Redesigning a nanobody against a viral NFACT domain

The surface this nanobody covers consists of two loops and a short stretch of strand on the NFACT RNA-binding domain-containing protein from Klosneuvirinae. All structures and binding effects described here come from computation, not measurement.

Target sequence: MVKEDDSYPNNKIKIGENKEENDTLVKSAKDTDIWFHLSNLPSCHVILECDKKNEATKDMIRYCAQLVKQNTKYKNFSKLKVTYTEIRNVRRTSTVGMVILKGKTNDIVI

Starting nanobody: QVQLVESGGGLVQAGGSLRLSCAASGSPVSLYINGWYRQAPGKQRELVAAIDKYGTPRYADSVKGRFTLSRDNAKNTVYLQMNSLKPEDTAVYYCNVEAERVYWGQGTQVTVSS

Predicted structure:
Amino acid sequence: MVKEDDSYPNNKIKIGENKEENDTLVKSAKDTDIWFHLSNLPSCHVILECDKKNEATKDMIRYCAQLVKQNTKYKNFSKLKVTYTEIRNVRRTSTVGMVILKGKTNDIVI
Amino acid sequence: QVQLVESGGGLVQAGGSLRLSCAASGSPVSLYINGWYRQAPGKQRELVAAIDKYGTPRYADSVKGRFTLSRDNAKNTVYLQMNSLKPEDTAVYYCNVEAERVYWGQGTQVTVSS
């Protein structure tokens, strides 16, 4: 079952806990939602729901990146890079839970 | 199917160094994420270092600056150089490979005396 975080009432946060949930999150997300994942390491997917009236803030982005790290076996590592981008830049593949990124991506170090 | 054999463990005094080896067979280690874990008596197994498919190593805070992870693709072997060893580093060390499933070695004992 997809995990939800209610820290930002107007920007629901969803966390995939396995490859099937990760795939479902990307499939059902809006183009303006923001996707988060560890750079080059196995990771849950985190989705921050956003729209024109409820845009992501700097604090929300850092919070979601921390959620990604905390939900992996790398939680006690420092200086991990987290990739984030709008769902419009995320393409699902034939491998469940795997995506490829097309277009602009951003990184934040946690 | 991947088989992993750790070696290089032993008894060393605090401040000393050891180099652990994880020799793999059955598939190239460079295709996968390789990790080193340790388990001290009565504690859960913890990940201390990992190297991704692109060769970038990463370290737990507890070993950063003291341990160095490297990979020799020609020998199909992953190494953990452990320097400035402390009694707290005493544990059985296991390597793993994250392929279609996670493969583990048998472990090698590291004991750091004061």

Residues are numbered sequentially along each chain, without an antibody numbering scheme. One target loop runs from Ser39 to Pro42. The other carries Lys73, Tyr74, Asn76, Phe77 and Ser78, and leads into a strand at Lys79 and Leu80. Each variant is compared with the reference, meaning the best design so far.

1. Q: Is the A50G+Y59R variant predicted to bind worse than the reference? A: Yes, much worse. In the reference, the binder's CDR2 residues Ala50 and Tyr59 only graze the target, Ala50 at Tyr74 and Phe77, and Tyr59 at Phe77 and Ser78. The variant has no reliable docked position. Glycine may loosen the backbone, or arginine may add an unwelcome charge, but their effects cannot be separated.

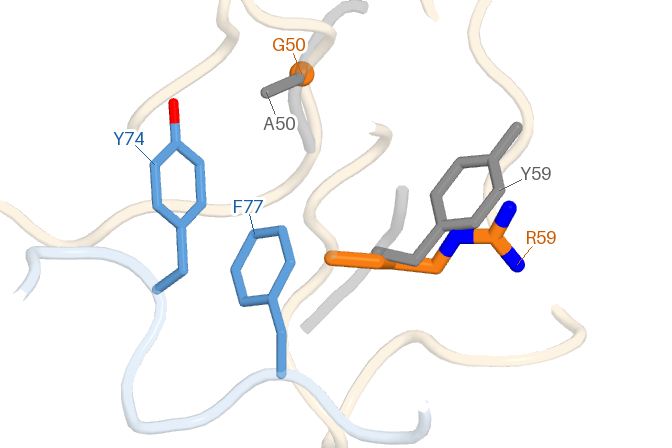
A50G+Y59R laid onto the reference pose near Tyr74 and Phe77, with old side chains gray, new ones orange and target residues blue. The close-ups each come from a single predicted structure, whose polar contacts are dashed; the discussion ignores those that don't recur across predictions.

2. Q: What would you expect if Y54F+E98D were applied to the binder? A: Expect weaker binding, probably. In CDR2, Phe54 rests against the target's Asn40 as Tyr54 does. In CDR3, Asp98 keeps the salt bridge that Glu98 makes with the target's Lys73. The contacts do not explain the loss, though the shorter aspartate may reach the lysine less comfortably.

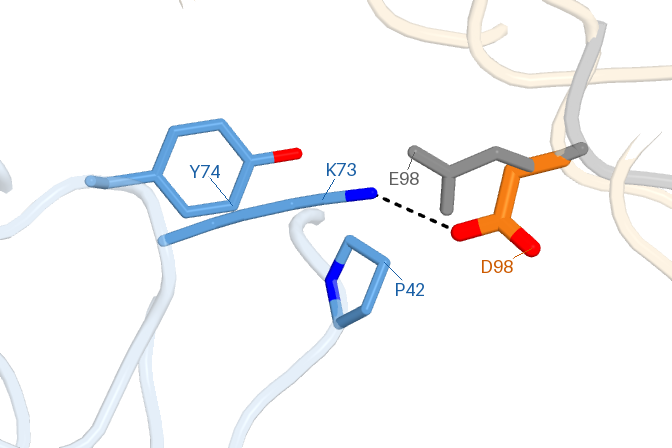
E98D beside the target's Pro42, Lys73 and Tyr74.

3. Q: What is the predicted verdict on E98W: tighter, looser or the same binding? A: Far looser. Tryptophan replaces the binder's acidic partner for the target's Lys73 with a bulky neutral ring, and the complex can no longer be modelled with confidence. Lost charge pairing, crowding or both could be responsible.

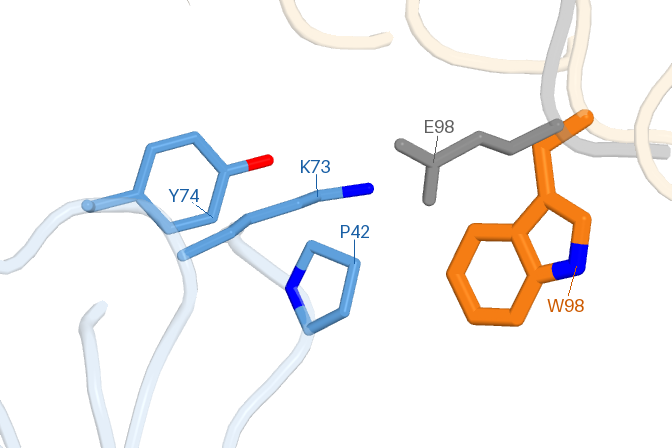
E98W laid onto the reference pose near the target's Pro42, Lys73 and Tyr74.

4. Q: Is the computed effect of R58H on affinity positive, negative or null? A: Positive. The binder's Arg58, in CDR2, hydrogen-bonds to the backbone of the target's Ser39 and lies against Leu41, Phe77 and Leu80. Histidine gives up that bond but keeps the hydrophobic contacts. Elsewhere, the binder's Asp52 settles against the target's Asn40 and Leu41, and its Lys64 gains a hydrogen bond to the target's Ser78 backbone. A compact ring may suit this nonpolar patch better than a long charged chain. R58H is carried forward.

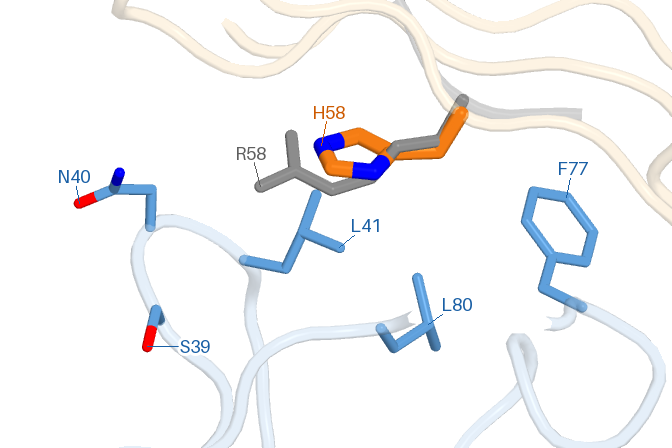
R58H among the target's Ser39, Asn40, Leu41, Phe77 and Leu80.

5. Q: Is it correct to say that H58L outperforms the reference in predicted binding? A: Incorrect; it underperforms. Leucine still meets the target's Leu41 and Phe77 but loses Leu80. Hydrophobicity alone seems insufficient here, and a flat ring may span the patch better than a branched chain.

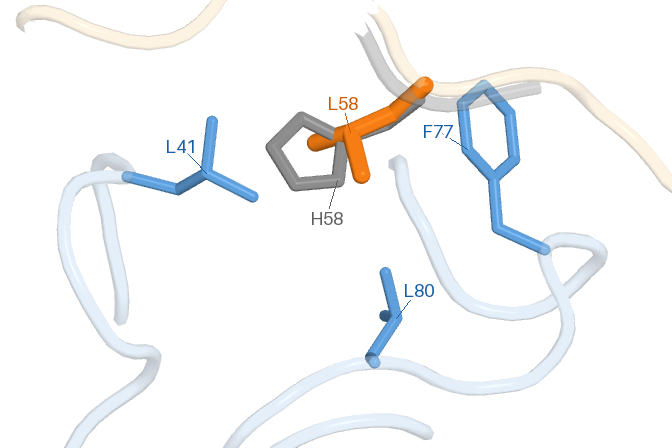
H58L with the target's Leu41, Phe77 and Leu80.

6. Q: Is it true that H58Y would leave predicted binding unaffected? A: Yes, essentially unaffected. Like histidine, tyrosine covers the target's Leu41, Phe77 and Leu80, which supports a preference for a ring. Some contacts elsewhere suffer without changing the outcome. The binder's Tyr37 loses a hydrogen bond to the target's Lys73, and its Asp52 leaves Leu41. Its Lys64 loses the bond to the Ser78 backbone and nears the target's like-charged Lys79. His58 stays.

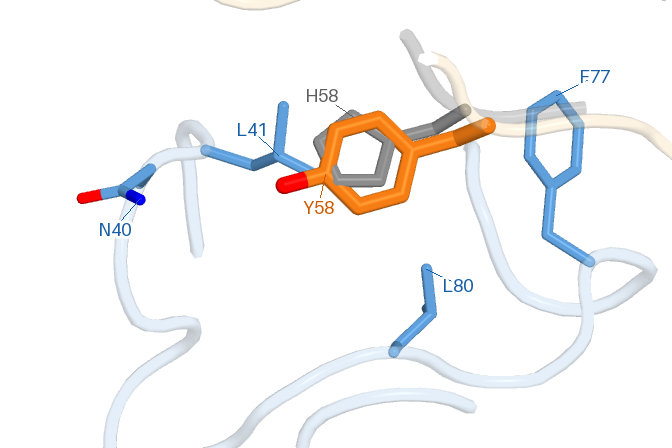
H58Y with the target's Asn40, Leu41, Phe77 and Leu80.

7. Q: Is the D52L variant modelled as a worse binder than the reference? A: Yes, far worse. The binder's Asp52, in CDR2, nestles against the target's Asn40 and Leu41, and with leucine there no convincing complex emerges. Aspartate has no salt bridge to the target here, so its polar group may matter for another reason, such as shaping CDR2.

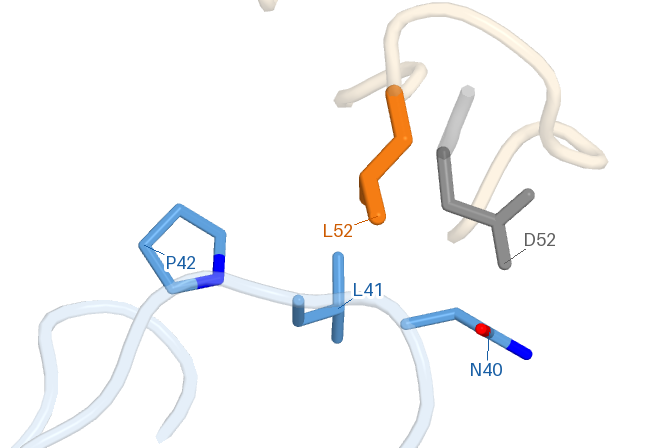
D52L near the target's Asn40, Leu41 and Pro42.

8. Q: What would you expect from Y54F alone? A: Expect roughly unchanged binding. Either ring on the binder leans on the target's Asn40, so the hydroxyl appears dispensable. This points to E98D as the likelier cost in variant 2, although the reference has since gained His58. Tyr54 remains in the reference.

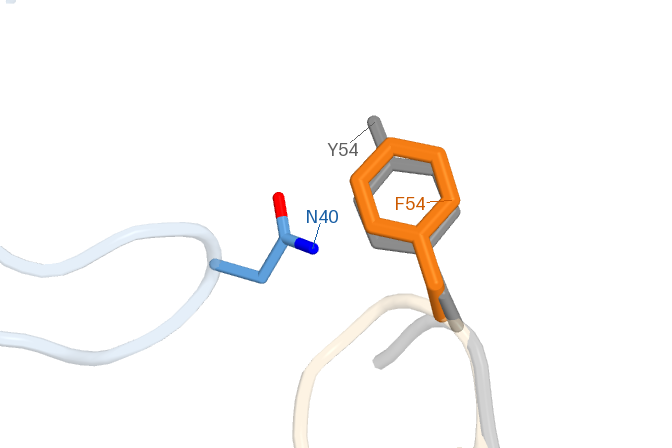
Y54F beside the target's Asn40.

9. Q: Does K53R+Y54S give tighter, looser or the same predicted binding? A: Tighter. The binder's Lys53 only brushes the target's Asn40, whereas Arg53 packs against it and forms a backbone-to-backbone hydrogen bond with it. Ser54 retains little of the tyrosine's contact with Asn40. Since the new bond uses main-chain atoms, CDR2 may be sitting differently, and either change could cause that. Both are carried forward.

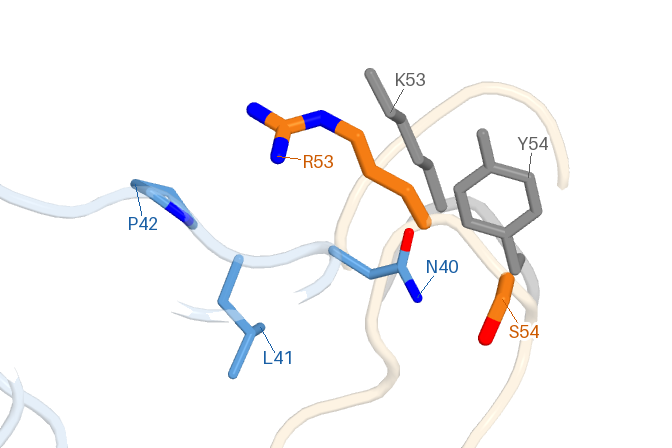
K53R+Y54S near the target's Asn40, Leu41 and Pro42.

10. Q: Is the predicted effect of S54R on affinity positive, negative or null? A: Null, or nearly so. Arginine restores packing between binder position 54 and the target's Asn40, with no evident benefit. Together with Y54F, this suggests a tolerant position whose own contact matters little. Ser54 stays.

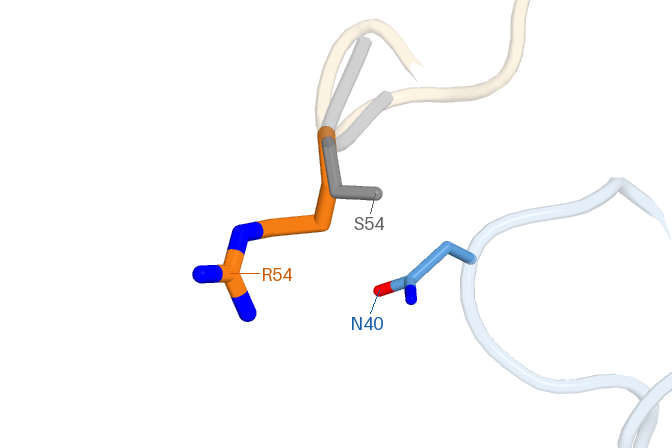
S54R beside the target's Asn40.

11. Q: Is it correct to say that Y59W+E98R is predicted to outperform the reference? A: Incorrect; it underperforms by a wide margin. The binder's Trp59 skims the target's Phe77 and Ser78 much as tyrosine does. Arg98 packs against the target's Pro42, and the binder's Ile33 gains contact with Leu41, but the salt bridge gives way to a positive charge close to the target's Lys73. Repulsion is a plausible cause, though a cost from tryptophan cannot be excluded.

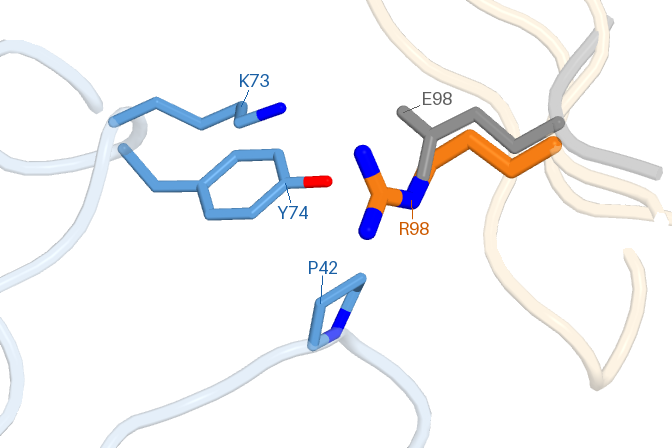
E98R beside the target's Pro42, Lys73 and Tyr74.

12. Q: Is it true that D52N would leave binding unaffected? A: No, predicted binding drops sharply. Asparagine is close to aspartate in size and shape, yet the binder loses its well-defined placement against the target's Asn40 and Leu41. With both neutral replacements faring badly, the carboxylate itself seems important, although the target contacts do not show why.

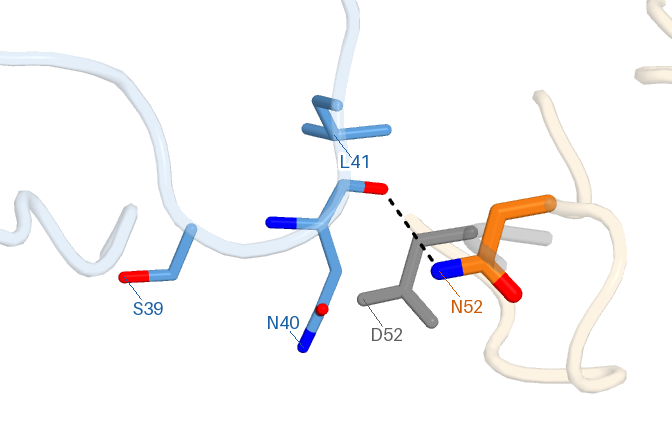
D52N near the target's Ser39, Asn40 and Leu41.

13. Q: Is E98G expected to bind worse than the reference? A: Yes, much worse. Glycine removes the binder's salt bridge to the target's Lys73 and makes no lasting contact in its place. Crowding cannot explain this result. Glycine may also loosen CDR3, but loss of the acid is the feature shared with the tryptophan and arginine variants.

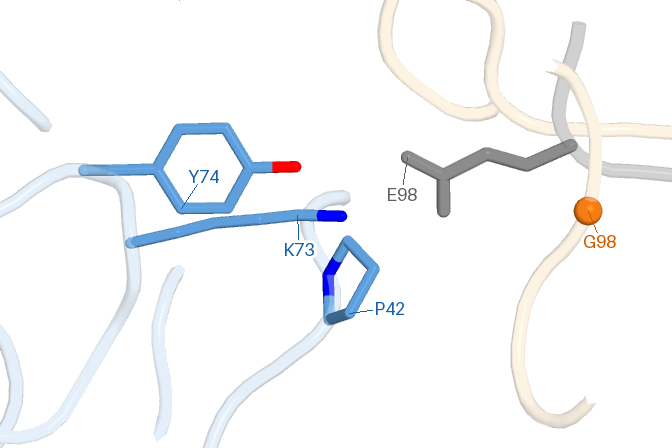
E98G near the target's Pro42, Lys73 and Tyr74.

14. Q: What would you expect if D52E were applied to the binder? A: Expect weaker binding, likely. Glutamate keeps the charge and still touches the target's Asn40 and Leu41, and the predicted loss is milder than with leucine or asparagine. However, the binder's neighboring Arg53 loses both its packing and its backbone hydrogen bond with Asn40. The extra methylene may nudge CDR2 out of place, so length seems to matter as well as charge.

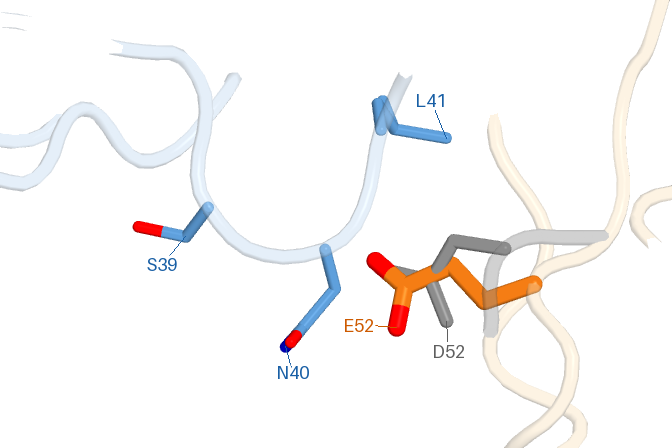
D52E with the target's Ser39, Asn40 and Leu41.

15. Q: What is the computed verdict on Y59V: tighter, looser or the same binding? A: Tighter. The binder's Tyr59 lightly touches the target's Phe77 and Ser78, and valine grazes only Phe77. Nearby, the binder's framework residue Asp61 gains packing against Phe77, while its Lys64 loses a hydrogen bond to Ser78. The benefit is probably indirect: a smaller, strand-favoring side chain may let the adjoining framework settle onto the target loop. Y59V is carried forward.

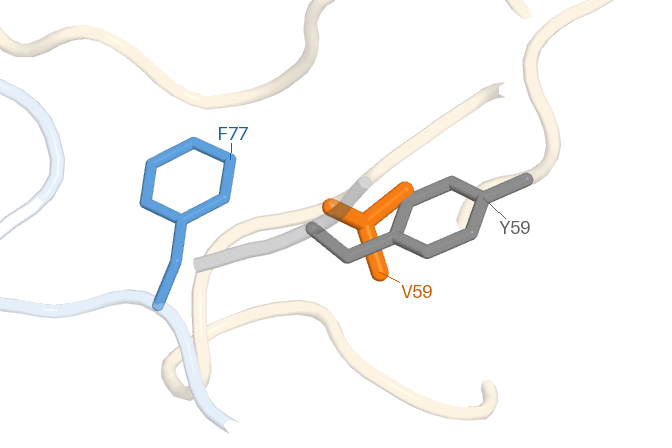
Y59V beside the target's Phe77.

16. Q: Is the modelled effect of I33V on affinity positive, negative or null? A: Essentially null. The binder's Ile33, in CDR1, rests on the target's Pro42. Valine, one carbon smaller, has only glancing contact with Asn40, Leu41, Pro42 and Tyr74. Close packing here appears to contribute little, and Ile33 stays.

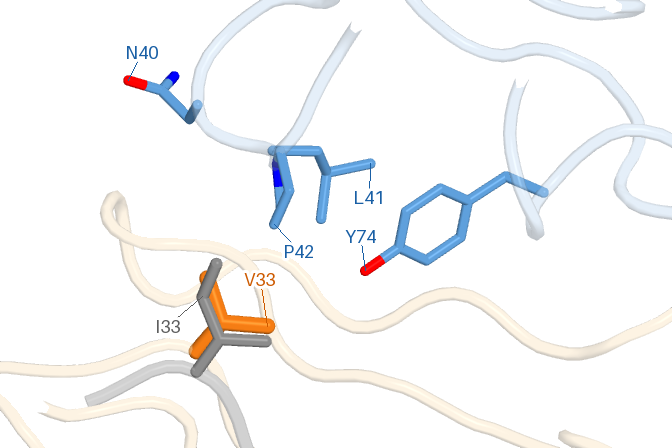
I33V near the target's Asn40, Leu41, Pro42 and Tyr74.

The best design overall is variant 15, which carries K53R+Y54S+R58H+Y59V. It is predicted to bind far better than the starting nanobody, and its interface is modelled with confidence.

Final nanobody: QVQLVESGGGLVQAGGSLRLSCAASGSPVSLYINGWYRQAPGKQRELVAAIDRSGTPHVADSVKGRFTLSRDNAKNTVYLQMNSLKPEDTAVYYCNVEAERVYWGQGTQVTVSS

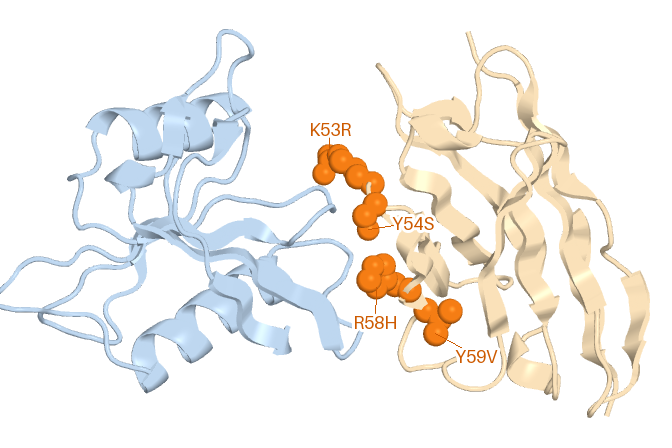
The whole final complex, with the target pale blue, the binder pale orange and side chains that differ from the start shown as orange spheres.

The predictions favor a binder that holds both target loops. At the target's Lys73, they favor glutamate at binder position 98. At Asn40 and Leu41, they favor the short, acidic Asp52, accompanied by the Arg53 and Ser54 pair, although position 54 accepts other side chains. Over Phe77 and Leu80, they favor a ring at binder position 58, either histidine or tyrosine, with the smaller valine in place of tyrosine at 59. Position 33 accepts isoleucine or valine.

The binder's framework supplies further contacts, whose importance is untested. Tyr37 hydrogen-bonds to the target's Lys73, Leu47 lies against Lys73, Tyr74 and Phe77, Ala60 meets Phe77, and Asp61 hydrogen-bonds to Asn76 and Ser78.

Above all, the predictions argue against removing the negative charge at binder position 52 or 98. They also disfavor lengthening the acid at 52, placing leucine or arginine at 58 and, less certainly, shortening the acid at 98.